The target is the bacterial [ribosomal protein bS18]-alanine N-acetyltransferase.

Target sequence: MTEVIAIRALEADDLDEMMKIEQLAHEFPWSEATLGSCFGRFYRALGLYLGPELQGFCLLQVLFEEATLMNICIAPAAQGQGLGRQLLQAAIELLKETGVERLLLEVRVGNAAAIALYRRLGFIETGSRADYYQAKEGREDALLMELSLHSS

Starting minibinder sequence: SRPRVLILEAIERLIEEFEKLKEKVKGKPNEKAITRFLNYVIKDLEEALKKSKEKSDRELLKILLPQAAYVQKSDDIPFPKFVAEVLEKLVDKV

This is the structural model for those sequences.
Amino acid sequence: MTEVIAIRALEADDLDEMMKIEQLAHEFPWSEATLGSCFGRFYRALGLYLGPELQGFCLLQVLFEEATLMNICIAPAAQGQGLGRQLLQAAIELLKETGVERLLLEVRVGNAAAIALYRRLGFIETGSRADYYQAKEGREDALLMELSLHSS
Amino acid sequence: SRPRVLILEAIERLIEEFEKLKEKVKGKPNEKAITRFLNYVIKDLEEALKKSKEKSDRELLKILLPQAAYVQKSDDIPFPKFVAEVLEKLVDKV
């Protein structure tokens, strides 16, 4: 089974499908209101499709020369196939094409797989925030990271 | 400048709203977590006010757009509507 991978823009009308993936992919999913707040002038949304099925998305907030990766997830059934990397690479290319100079993110310190991916893509650590994320017992620290998008 | 005044007023307003939210969550199960999150954001906003003369209007506007902080840290604290209105009004003027 090798379905066609397509990555394309999402709009607010895609929120219901995105919410399904959000609820499956995250231990502490965003509410529909929070997810829906990431549309409009200062936001970019990319979806990853396997055939006709949305299987992942990412949300970017852009202001001037800076962007923040607000959320990224792949439906659990589609994980383990490098799709998160492909989606993030597409987001990085979109940002480069539009003149964004930096991509920032925050990630749970315990998310070793995501941190490894970000480092391989060239993100560097810029700081941390204690007890930033909700966790099953108490809260979890965030690692802050940044990718320079200047052409080399 | 008028954009700068409006930006600084928005920062002050946001600090006030977050301080009030800290009072509203007293005694609730998530009080400590929400208060810690709000203290991070309030600290950044207060530093922006203190150092505002060292910052351009664009830099001050970027401090107002803390969506990553709201979405990743919050227990469902959405982006304040009045801040979105300030951004829409001013982004093309700075």

None of these binders has been made or assayed, so all structures and binding effects are predictions.

Trial 1 makes the swap P66R in binder helix 3, where the proline has no lasting target contact. Predicted affinity increases greatly, and the variant becomes the parent for further swaps. R66 forms a salt bridge with target E66 and lies against target L104. The gain probably reflects this charge pairing, and perhaps the removal of a helix-straining proline.

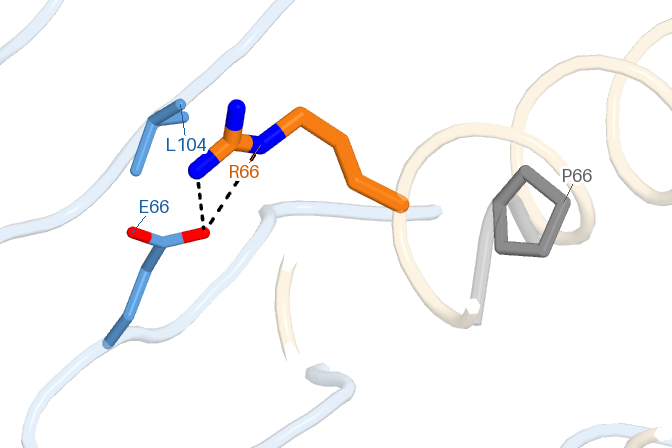
P66R is shown with the old side chain in gray, the new one in orange, and target E66 and L104 in blue. These views use one predicted model apiece and draw its polar contacts as dashes; the text counts only contacts that most of the models share.

Trial 2 combines Q67M and V91L. Binder Q67 only grazes target R129, while V91 in helix 4 rests on target F42 and F64. The pair badly underperforms the parent in silico. M67 remains peripheral, and L91 keeps both phenylalanines and adds target R41, so the contacts do not explain the loss.

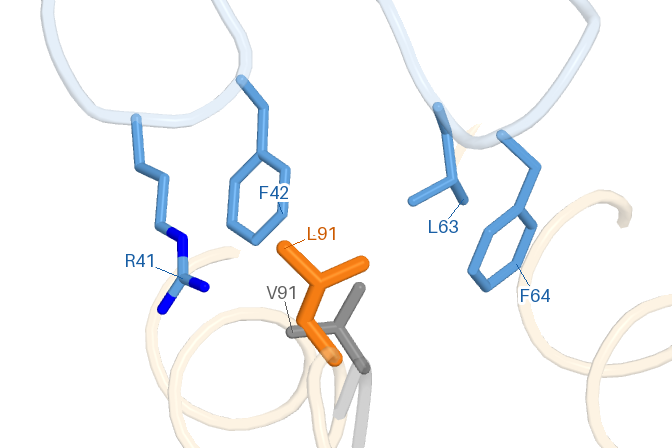
V91L is shown with target R41, F42, L63 and F64.

Trial 3 introduces Y40S and D76N. Y40 in binder helix 2 lies against target R129 and A130, and loop residue D76 pairs with target R139. Together the swaps are expected to enhance affinity, and both enter the parent. S40 hydrogen-bonds to target R129, while N76 meets target W30 and hydrogen-bonds to target S31 and T34. Binder N30 also gains a bond to the backbone of target G138. A smaller side chain and a neutral amide may let the binder settle better, though their contributions cannot be separated.

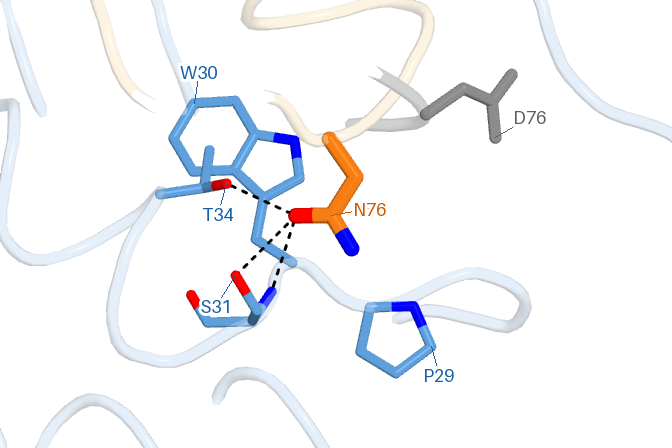
D76N is shown near target P29, W30, S31 and T34, with the old binder laid onto the new pose.

Trial 4 tests N30D and K73S. Binder N30 bonds to target G138, and K73 touches target W30 and M70 while pairing with target E106. Predicted affinity is essentially unchanged, and the parent stays. D30 loses the hydrogen bond, and S73 keeps only a backbone bond to target W30. The lost polar contacts may be worth little more than their cost in displaced water.

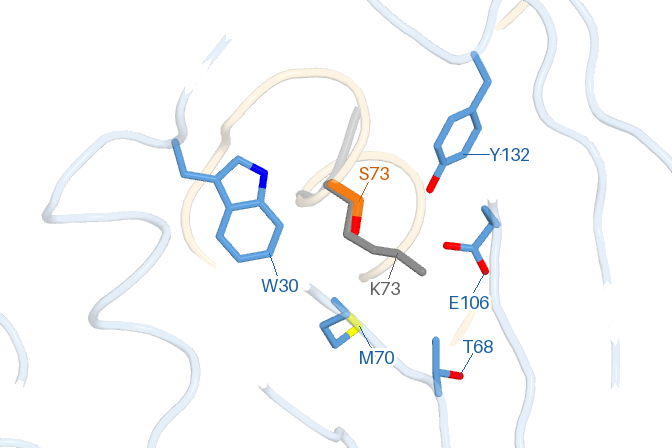
K73S is shown with target W30, M70 and E106.

Trial 5 brings together N76Q, L87Y and D92V. Binder N76 bonds to target S31 and T34, L87 sits on target F42 and L63, and D92 pairs with target R41. The set is predicted to destabilize the complex severely. Y87 keeps the leucine's partners, but Q76 and V92 both disengage. Glutamine may be too long for the hydrogen-bond network, and valine cannot replace a salt bridge.

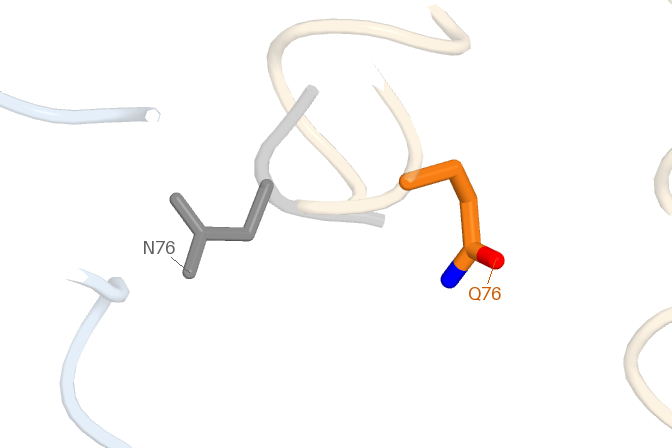
N76Q is shown with the old binder laid onto the new pose and no target residue close enough to draw.

Trial 6 makes the single swap E88R in helix 4, where the glutamate touches target F42 and forms a salt bridge with target R41. Predicted affinity decreases sharply. R88 finds no stable partner, and distant binder N30 loses target G138. Repulsion from target R41 probably shifts the whole binder.

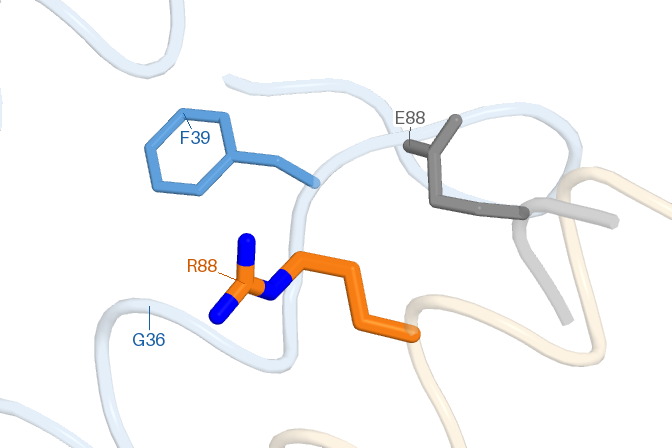
E88R is shown near target G36 and F39, with the old binder laid onto the new pose.

Trial 7 applies L65F, K73L and N76W. Binder L65 contacts target Q61 and L63, K73 reaches target W30, M70 and E106, and N76 bonds to target S31 and T34. This variant underperforms in silico by a wide margin. F65 adds target F42, but L73 retains only target M70 and W76 holds nothing steadily. The added hydrophobic surface apparently cannot replace the polar contacts.

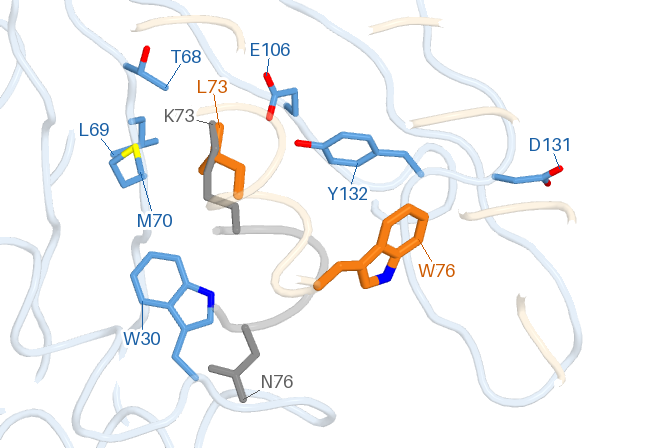
K73L and N76W are shown with target residues including W30, M70, E106 and Y132.

Trial 8 places V41Y in helix 2, where the valine just brushes target R129. The swap is expected to reduce affinity greatly. Y41 now presses against that arginine, while binder N30 and A33 lose target G138 and D131, respectively. The large ring may wedge helix 2 out of position.

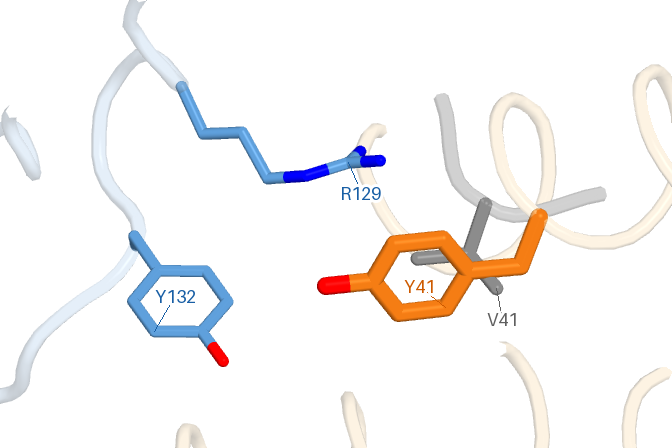
V41Y is shown beside target R129 and Y132.

Trial 9 pairs Q67K with N76Y. Binder Q67 lies at the edge of target R129, and N76 bonds to target S31 and T34. Predicted affinity decreases. K67 brings a positive charge near the arginine, and Y76 loses the asparagine's contacts, although binder D75 picks up bonds to target S31. Repulsion, a poorly fitting ring or both could be responsible.

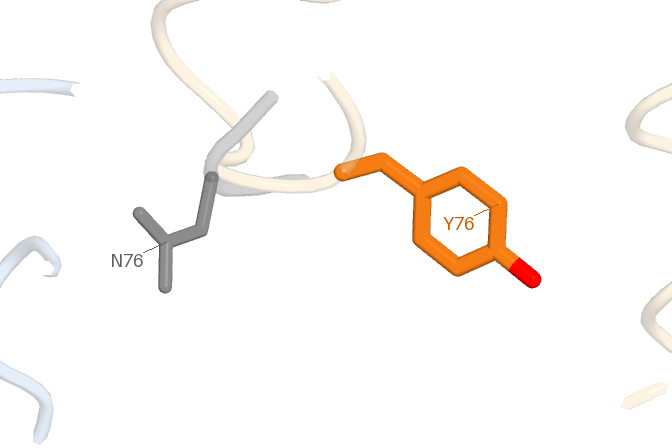
N76Y is shown with the old binder laid onto the new pose and no target residue within drawing range.

Trial 10 combines D75L, F79P and A84Y. Binder D75 pairs with target R139, the F79 backbone bonds to target S37, and A84 in helix 4 has no regular partner. The variant outperforms the parent in silico and replaces it. L75 and P79 make only glancing contact, but Y84 lies against target Y43 and hydrogen-bonds to it. Binder Q72 also gains target Y43 and M70. The tyrosine contact is a plausible source of the gain, as is a loop stiffened by proline, but neither is tested alone.

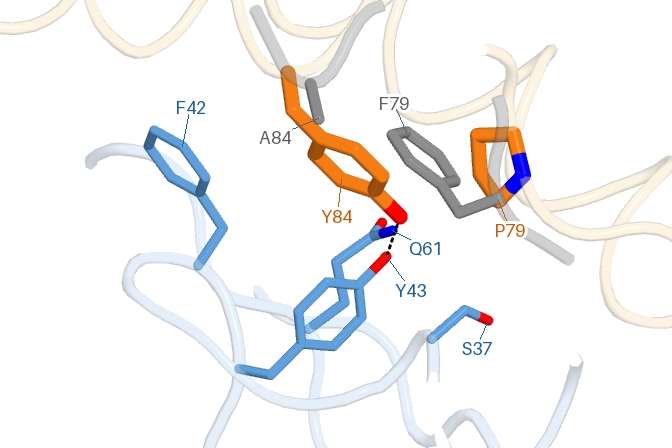
A84Y and F79P are shown with target S37, F42, Y43 and Q61.

Trial 11 makes L65M and Q72V in helix 3. L65 touches target Q61 and L63, while Q72 bonds to target S37 and Y43 and rests on target M70. The variant matches the parent in silico and is not kept. M65 extends to target F42, and V72 gives up the hydrogen bonds. Either the effects offset each other or both are small.

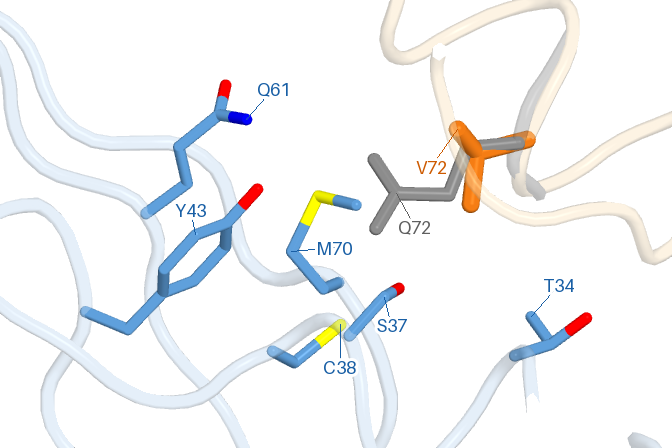
Q72V is shown with target T34, S37, Y43 and M70.

Trial 12 tests V94M at the binder's C-terminus, where valine leans on target F64. No appreciable change in affinity is predicted, and valine stays. M94 touches the same ring, suggesting that either nonpolar side chain serves here.

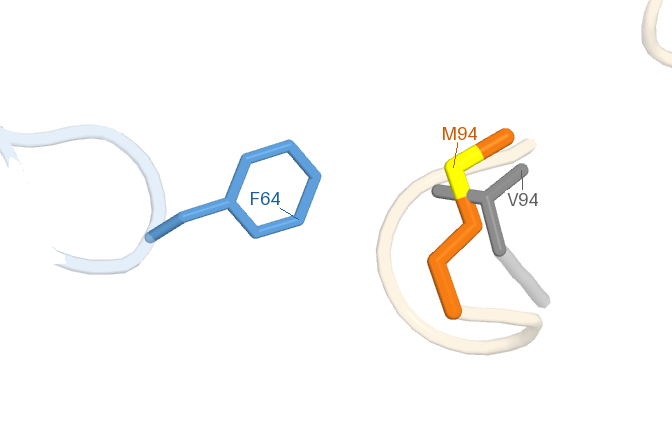
V94M is shown beside target F64.

Trial 13 joins Q72N to the reversion L75D. Binder Q72 bonds to target S37 and Y43, and L75 scarcely reaches target R139. Predicted affinity holds level, leaving the parent in place. N72 bonds to target T34 and S37, and D75 restores the salt bridge to target R139. This hints that leucine at binder position 75 is not the main source of the gain in trial 10.

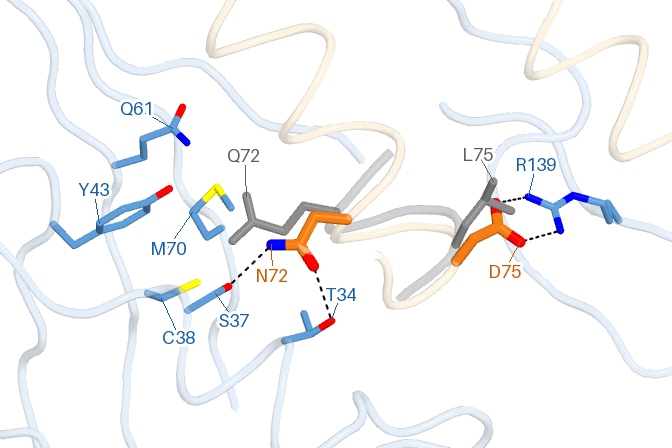
Q72N and L75D are shown with target T34, S37, Y43 and R139.

Trial 14 introduces A33R, D44R and P78A. Binder A33 fits against target D131 and R139, D44 pairs with target R129, and P78 rests on the target helix at A33, T34 and S37. The swaps are predicted to destabilize the complex greatly. No reliable pose emerges, so new contacts cannot be assigned. Placing arginines opposite target R139 and R129 may cause repulsion, and losing the proline could also matter.

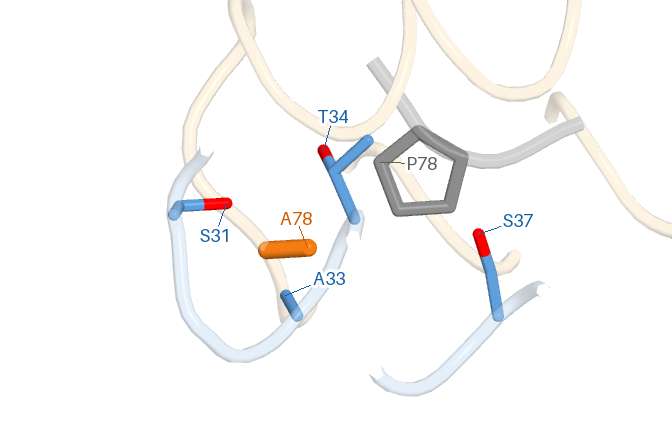
P78A is shown near target S31, A33, T34 and S37, with the variant laid onto the parent's pose.

Trial 15 applies L65M, Q67G and Y70L in helix 3. L65 contacts target Q61 and L63, Q67 skims target R129, and Y70 lies against target E106, R129 and Y132. In silico the variant is on par with the parent, which is retained. M65 again adds target F42, G67 has no steady partner, and L70 loses only target E106. Leucine seems to preserve enough of the tyrosine's packing, unless the methionine compensates.

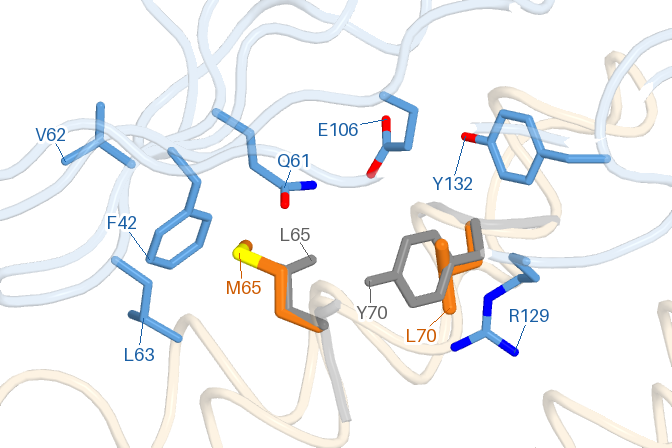
Y70L and L65M are shown with target F42, Q61, L63, E106, R129 and Y132.

Trial 16 makes R36E in helix 2, where the arginine forms a salt bridge with target D131. Predicted affinity stays about the same, and the swap is not adopted. E36 now sits near a like charge, so the contacts do not account for this tolerance, though water may screen the pair.

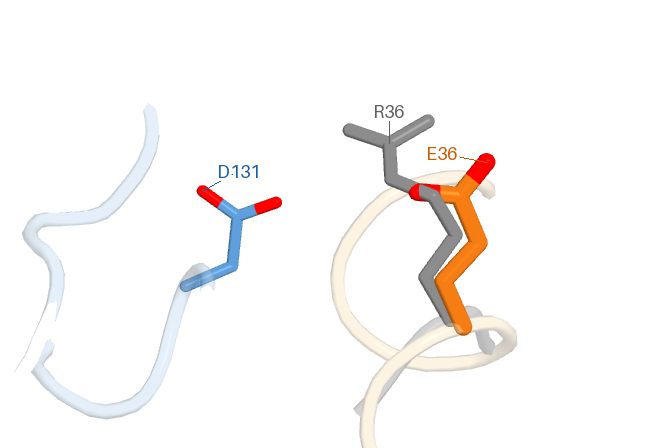
R36E is shown beside target D131.

The best design overall is the parent from trial 10, which carries Y40S, P66R, D75L, D76N, F79P and A84Y. It far outperforms the starting binder in silico, and its interface is predicted with confidence.

Final sequence: SRPRVLILEAIERLIEEFEKLKEKVKGKPNEKAITRFLNSVIKDLEEALKKSKEKSDRELLKILLRQAAYVQKSLNIPPPKFVYEVLEKLVDKV

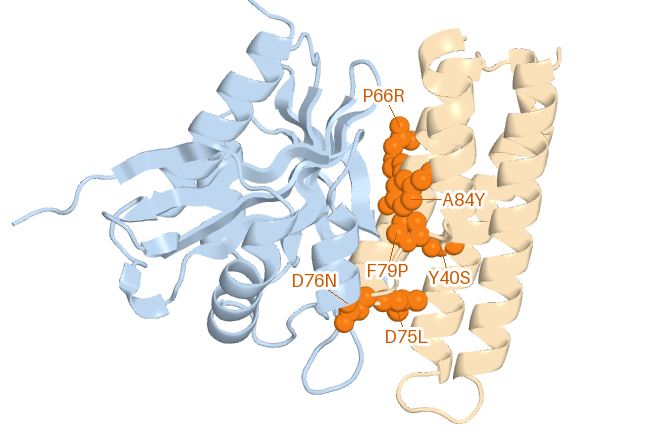
The whole final complex is shown with the target in pale blue, the binder in pale orange and the side chains that differ from the start as orange spheres.

The predictions favor a binder that complements particular target charges. The clearest cases are arginine at binder position 66, facing target E66, and glutamate at 88, facing target R41. Binder D44 and D92 pair with target R129 and R41 in the same way, though they are changed only in groups. Nonpolar binder residues L61, L65, L87, V91 and V94 cover the target patch of F42, L63 and F64, with methionine tolerated at 65 and 94. Grouped swaps also favor a small polar S40 by target R129, the short amide of N76 by target S31 and T34, and an aromatic Y84 against target Y43.

Binder positions 36, 72 and 75 appear more permissive. The predictions argue against arginine at binder position 88 and a bulky ring at 41. Less directly, they disfavor larger side chains at 76 and positive charges placed opposite target R129 or R139.